# A nanobody against Azospirillum excisionase

The surface covered by this nanobody was a largely hydrophobic patch on an Azospirillum excisionase, formed by two helices and the loops beside them. Every effect on binding described here, like every structure, came from computation rather than from a laboratory.

The target: MHSQSHPICVTIKDAVKMIGVGNTKFHELLNSGEIEAVKSGRQTLVLTSSLHKYVENLPRRPIKG

The starting nanobody: QVQLQESGGGLVQPGGSLRLSCAASGSISSDGFRGWYRQAPGKQRELVAAIFSNGSTLYADSVKGRFTISRDNAKNTVYLQMNSLKPEDTAVYYCTAPDKDDGALYWGQGTQVTVSS

Here is the predicted structure of the unmutated complex.
């Protein structure tokens, strides 16, 4: 049984699902550089380490509700 | 309206254990990541642990080996098992999760953990 759960790169679709911030917000994060991706031909792959950094650096301020 | 509800905090002696829970409801994504953060008085907020929808986890170095994050997707609940607690773990612990529709982050109101003799 393969036990690897931390690929170095994931597709945008998988990254959006992993962090759950929605497609529009995710692309904003890509455009700002908060989430990093690389191109492989036509394919855009998201660096898993940048998803980790995003979560690590989240603002502390509670959102009401 | 509460979207995230932390529980399980309390006063415990050094070396003790606590299990924090964070139940999500309403607009919270059932898939998105779950995170536990903490803030001690006079200190910056820090990540404690996170779990992603693919099962991968992330821990702060200071808690690695002592704390375990887990989730029960059927209950839309994330847990933080805290073992071998130290006075430096004293903080308010917050959970966070994204909105299911627009991904805006919700934060709980926090639960106090105090580790003292």
């Amino acid at each position: 049984m393969h036990s690897q759960s931390h690929p170095i790169c994931v597709t945008i679709k998988d990254a959006v699902k992993m962090i759950g911030v929605g497609n529009t917000k995710f692309h904003e994060l890509l455009n700002s550089g908060e989430i990093e991706a690389v191109k492989s031909g036509r394919q855009t792959l998201v660096l898993t380490s940048s998803l980790h950094k995003y979560v690590e650096n989240l603002p502390r301020r509670p959102i009401k509700g | 309206q509460v979207q995230l509800q932390e529980s399980g905090g309390g006063l415990v002696q050094p070396g003790g254990s606590l299990r924090l829970s964070c139940a999500a409801s309403g607009s919270i994504s059932s898939d998105g990541f779950r995170g536990w953060y903490r803030q001690a008085p006079g200190k910056q907020r820090e990540l404690v642990a996170a779990i992603f929808s693919n099962g991968s986890t992330l821990y702060a170095d200071s808690v690695k080996g002592r704390f375990t994050i887990s989730r029960d997707n059927a209950k839309n609940t994330v847990y933080l098992q805290m073992n071998s607690l130290k006075p430096e773990d004293t903080a308010v612990y917050y959970c966070t999760a994204p909105d299911k529709d627009d991904g805006a982050l919700y934060w709980g109101q926090g639960t106090q953990v105090t580790v003292s003799s």

Residues are numbered sequentially along each chain, not by an antibody scheme. At the outset, the binder's Phe33 and Phe52 lay against target Ile19 and Val55, while its Tyr37, Leu105 and Trp107 gathered around target Leu58. Each step changed the incumbent, the best design up to that point.

## Ser53→Gly

The first step was Ser53→Gly, in CDR2. Predicted affinity improved greatly. The serine had hydrogen-bonded to the backbone of target Lys17 and Met18; glycine instead met Met18 backbone to backbone. The pose shifted: binder Asp31 left target Lys17, but Phe33 gained a backbone hydrogen bond to target Ile19, and Leu47 and Pro98 reached target Val55 and Val21, respectively. Losing the side chain probably let the backbones settle together. This became the incumbent.

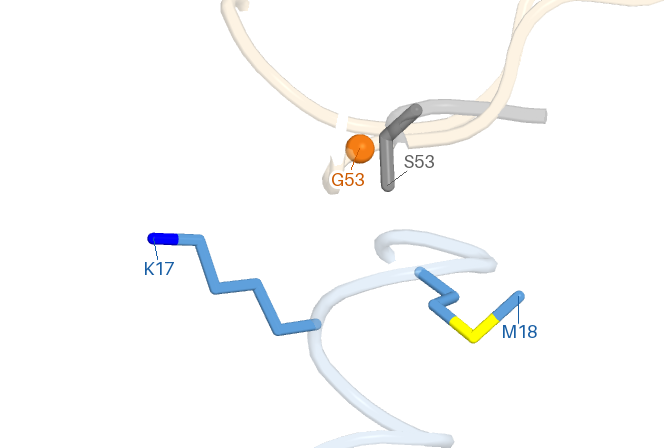
Ser53→Gly beside target Lys17 and Met18, with the old side chain gray, the new one orange and target residues blue. Throughout, dashed lines are the polar contacts of just the one model drawn; the text follows the consensus of the predictions, so the two can differ.

## Gly32→Tyr

For Gly32→Tyr, in CDR1, the computed consequence was a large loss of binding. Glycine had only grazed target Lys17 through Gly20. Tyrosine rested on Gly20, but the binder lost the backbone bonds from Phe33 to target Ile19 and from Gly53 to target Met18. In this setting, the new contact apparently did not repay them.

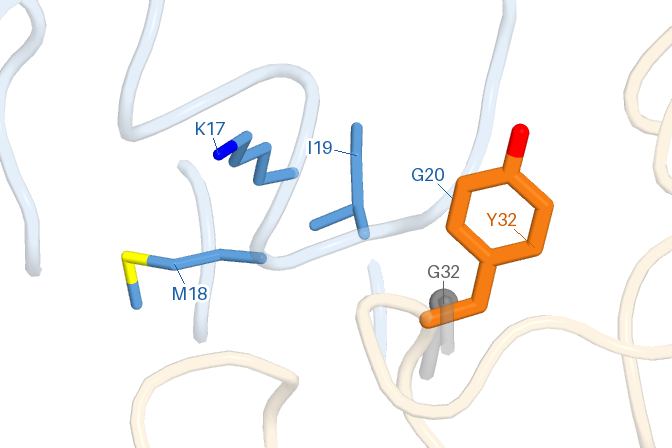
Gly32→Tyr near target Lys17 through Gly20.

## Phe33→Tyr, Gly53→Ser, Lys100→Asn

This variant may well bind less tightly than the incumbent, according to the prediction. Tyr33 lost its backbone bond to target Ile19 and its contact with target Leu58. Ser53 bonded to the backbone of target Lys17 instead of Met18, and Asn100 in CDR3 made no lasting contact. The pattern suggested that the first step was partly undone, though blame could not be divided.

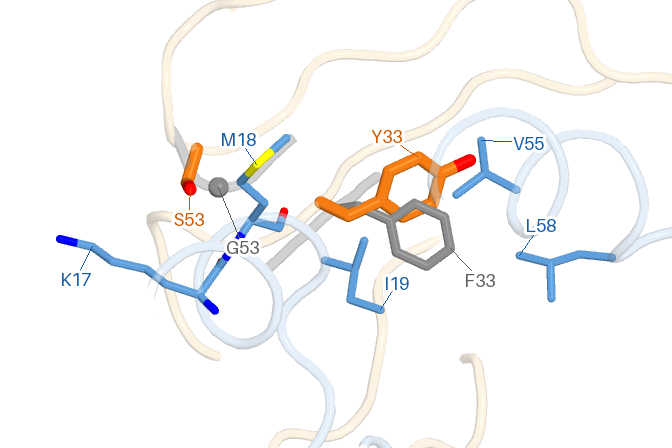
Phe33→Tyr and Gly53→Ser with target Lys17, Met18, Ile19, Val55 and Leu58.

## Leu58→Tyr, Gly103→Ile, Ala104→Asp

The predicted outcome of these changes was a large loss of affinity. Binder Leu58, in CDR2, had leaned on target His52; in CDR3, Gly103 had skimmed target Val21 and Lys25, and Ala104 had touched target Lys64. All three grew bulkier, and no reliable pose emerged to show which mattered.

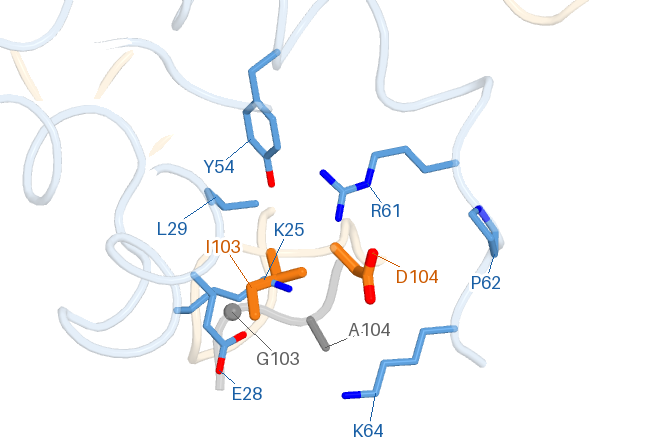
Gly103→Ile and Ala104→Asp, laid onto the earlier pose, near target Lys25, Tyr54, Arg61 and Lys64.

## Asn54→Leu, Thr57→Ala, Leu58→Gly

With these CDR2 changes, predicted affinity worsened sharply. Asn54 had rested on target Met18, and Thr57 had brushed target Gln4. Glycine at 58 removed the side chain that met target His52, a plausible cost, but the variant's placement was too uncertain to tell.

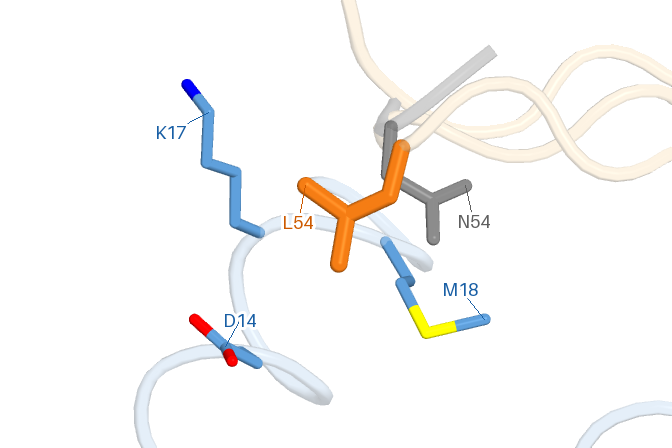
Asn54→Leu near target Asp14, Lys17 and Met18.

## Gly32→Glu, Phe33→Ala, Leu58→Met

The modelled consequence here was a large loss, with no convincing complex. Alanine removed the ring that had covered target Ile19, Val55 and Leu58, and glutamate brought charge beside that nonpolar patch. Either could have hurt, as could the methionine facing target His52.

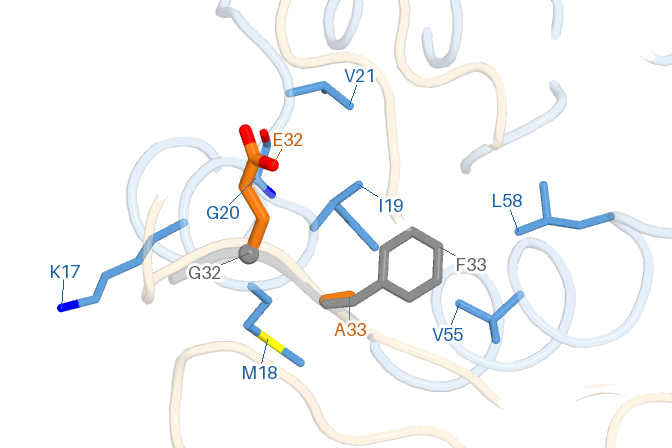
Phe33→Ala and Gly32→Glu, laid onto the earlier pose, near target Met18, Ile19, Val55 and Leu58.

## Phe52→Ile

Taken alone, Phe52→Ile was predicted to bind far less tightly than the incumbent. This CDR2 ring had spanned target Met18, Ile19, His52 and Val55; with isoleucine, no dependable pose was found. Both side chains are hydrophobic, so the ring's reach and flat shape probably mattered.

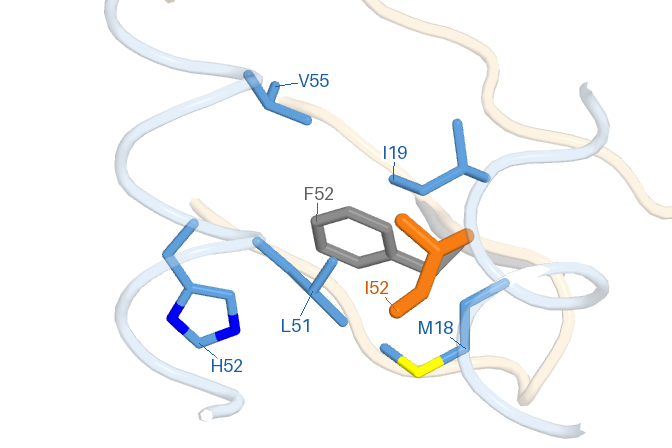
Phe52→Ile, laid onto the earlier pose, among target Met18, Ile19, His52 and Val55.

## Ser29→Gly, Pro98→Ala, Gly103→Pro

The prediction for this trio was a large loss of affinity, without a trustworthy pose. Ser29 in CDR1 had hardly reached target Gly20, whereas Pro98 had sat on target Val21. Removing one proline and replacing a flexible glycine with another may have reshaped CDR3.

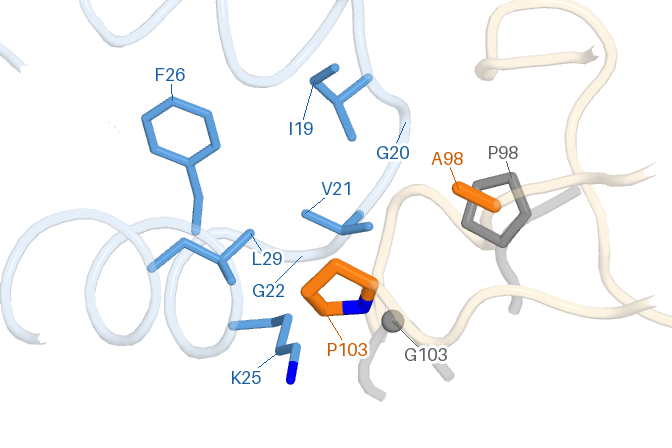
Gly103→Pro and Pro98→Ala, laid onto the earlier pose, near target Ile19 through Gly22 and Lys25.

## Gly32→Phe, Lys100→Ala

After this pair, computed affinity fell steeply, and the binder could not be placed with confidence. Both original residues had only skirted the target around Gly20, so their contacts did not explain the result.

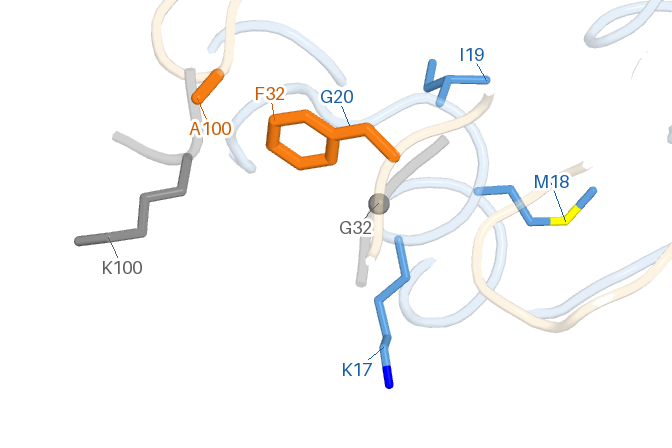
Gly32→Phe and Lys100→Ala, with target Lys17 through Gly20.

## Ser29→Thr, Leu58→Ala, Asp99→Leu

These changes brought a large predicted loss in complex formation, leaving no credible pose. Ser29 and Asp99 had been marginal contacts near target Gly20. Shortening binder Leu58 may have uncovered target His52, but that position was never varied alone.

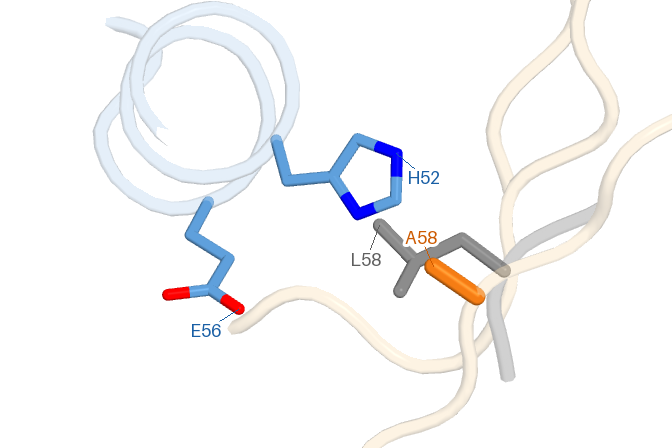
Leu58→Ala near target His52 and Glu56.

## Gly32→Tyr, Asn54→Asp, Leu105→Phe

This variant may well bind more tightly than the incumbent, the prediction indicated. Tyr32 now lay across target Lys17, Ile19 and Gly20, and Asp54 kept the contact with target Met18. In CDR3, Leu105 had met only target Leu58; phenylalanine also reached target Val21 and Tyr54, plausibly filling the hydrophobic patch better. Binder Phe33 let go of target Leu58, while framework Arg45 bonded to that residue's backbone.

Since Tyr32 alone had fared badly, its effect evidently depended on its company. All three changes were carried forward.

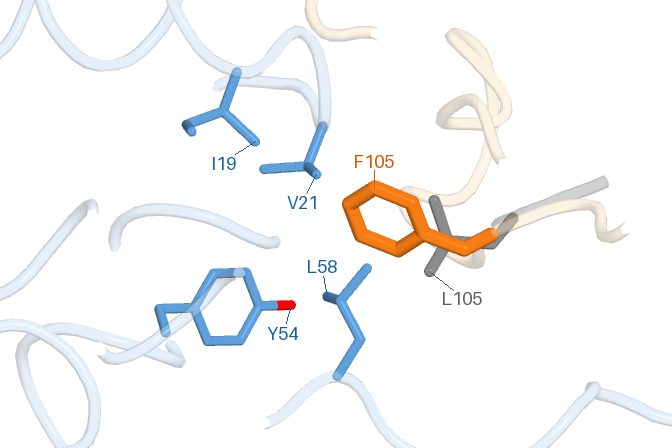
Leu105→Phe among target Ile19, Val21, Tyr54 and Leu58.

## Phe52→Asn, Gly53→Met

The predicted outcome was a large loss of affinity, with no secure pose. Asparagine replaced the ring bridging the target helices with a small polar group, and methionine added bulk where Gly53 had approached the backbone of target Met18. Either might have been enough.

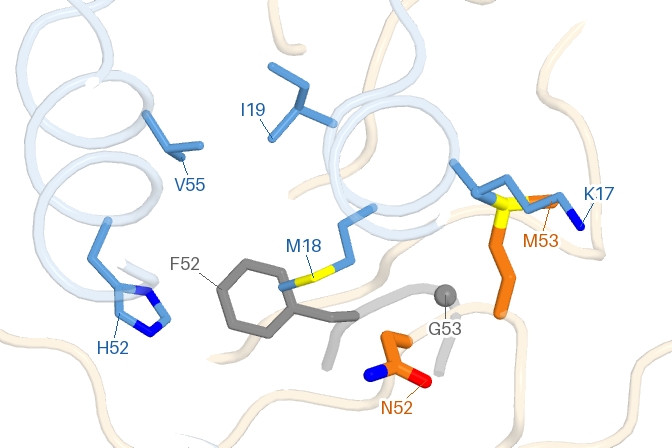
Phe52→Asn and Gly53→Met near target Lys17, Met18, Ile19, His52 and Val55.

## Gly53→Arg

With Gly53→Arg, predicted affinity worsened greatly, and no reliable complex formed. Arginine is long and positive, an awkward neighbour for target Lys17. Together with the serine and methionine variants, this suggested that a side chain here hindered the backbone pairing with target Met18.

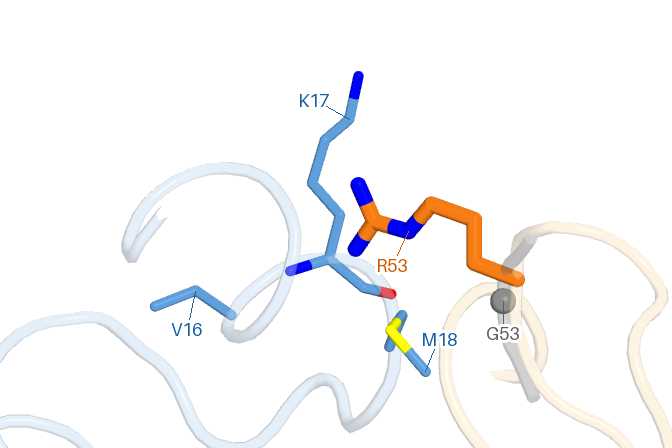
Gly53→Arg, laid onto the earlier pose, beside target Val16, Lys17 and Met18.

## Tyr59→Phe, Ala104→Tyr

The computed consequence of this pair was a gain in binding. Position 59, in CDR2, kept its backbone hydrogen bond to target His2, which needed no hydroxyl. Ala104 had no persistent contact in the incumbent, whereas tyrosine lay against target Arg61 and Pro62, both good partners for an aromatic face. Binder Asp99 gained a salt bridge to Arg61, and Ser56 a hydrogen bond to target His6. Neither change was tested separately; both entered the incumbent.

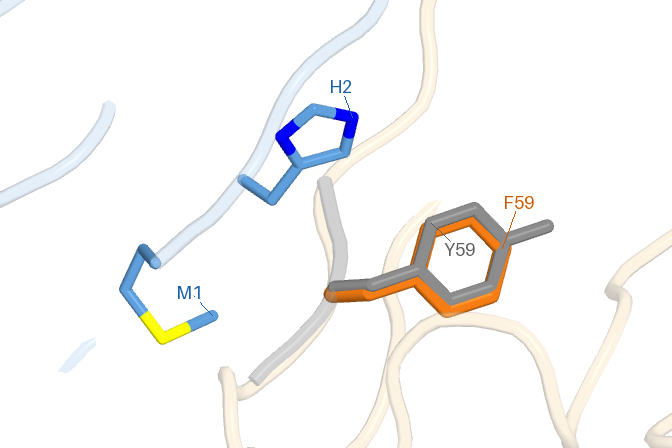
Tyr59→Phe beside target Met1 and His2.

## Asp102→Ile, Gly103→Leu

This CDR3 variant was expected to bind far less tightly than the incumbent, and its pose was unresolved. Isoleucine could not keep Asp102's salt bridge to target Arg61, and leucine added bulk where glycine had just brushed target Val21, Lys25 and Tyr54.

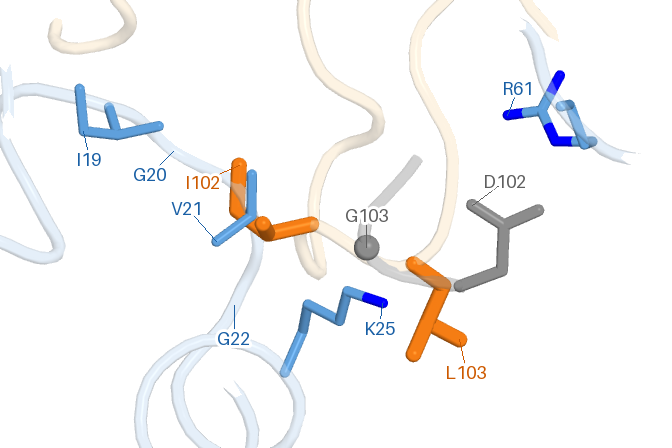
Gly103→Leu and Asp102→Ile, laid onto the earlier pose, near target Val21, Lys25 and Arg61.

## Pro98→Phe, Tyr104→Gln

The prediction was a large loss of affinity, with no firm placement. Pro98 had nestled against target Ile19, Gly20 and Val21, where phenylalanine may have been too big. Glutamine also removed the ring lying on target Arg61 and Pro62.

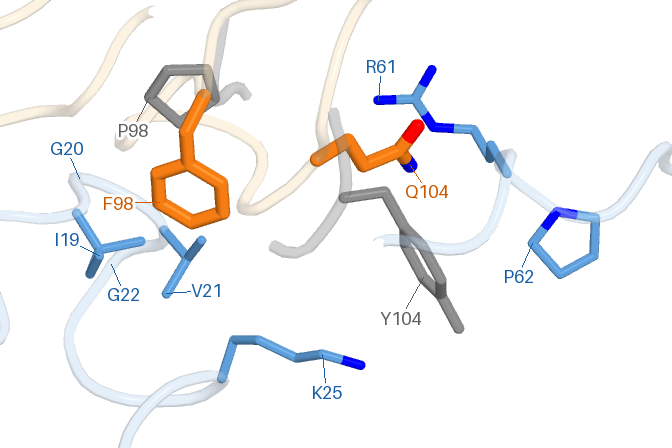
Pro98→Phe and Tyr104→Gln, laid onto the earlier pose, near target Ile19 through Gly22, Arg61 and Pro62.

## Gly103→Leu

With Gly103→Leu alone, predicted affinity dropped sharply. Leucine made real contact with target Lys25 and Leu29, with a backbone hydrogen bond to target Tyr54. Yet binder Asp99 and Asp102 both lost their salt bridges to target Arg61. Glycine probably allowed the loop shape those bridges required, consistent with the earlier isoleucine and proline variants.

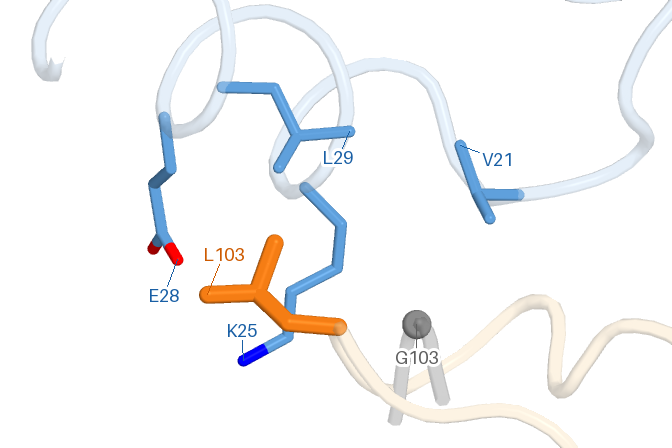
Gly103→Leu near target Val21, Lys25, Glu28 and Leu29.

## What this target wants

The best design combined Gly32→Tyr, Ser53→Gly, Asn54→Asp, Tyr59→Phe, Ala104→Tyr and Leu105→Phe. It was predicted to bind far better than the start, though its modelled interface was only moderately confident.

Its sequence: QVQLQESGGGLVQPGGSLRLSCAASGSISSDYFRGWYRQAPGKQRELVAAIFGDGSTLFADSVKGRFTISRDNAKNTVYLQMNSLKPEDTAVYYCTAPDKDDGYFYWGQGTQVTVSS

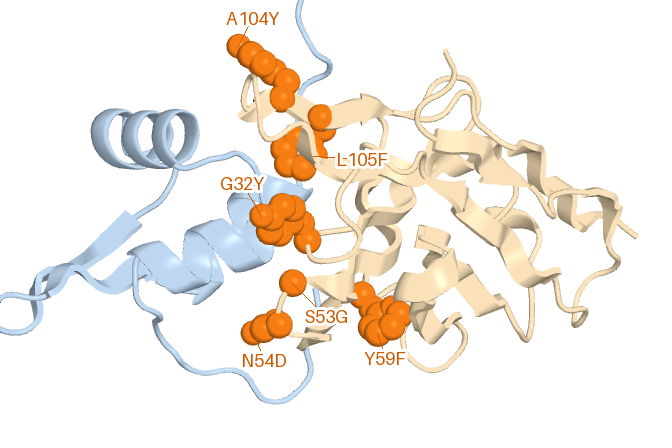
The final complex, with the target pale blue, the binder pale orange and side chains differing from the start as orange spheres.

The predictions favored aromatic cover for the hydrophobic patch: binder Phe33 and Phe52 over target Ile19 and Val55, and Phe105 beside Tyr37 and Trp107 around target Leu58. They favored glycine at binder 53, pairing with the backbone of target Met18, and at 103, within CDR3. Target Arg61 was best served by binder Asp99, Asp102 and Tyr104. Binder Leu58 and Pro98 seemed worth keeping, on evidence from combined changes only.

They argued against replacing the ring at 52, adding side chains at 53 or 103, or installing Tyr32 without its companion changes. Extra contact was a poor trade when it cost backbone hydrogen bonds or salt bridges.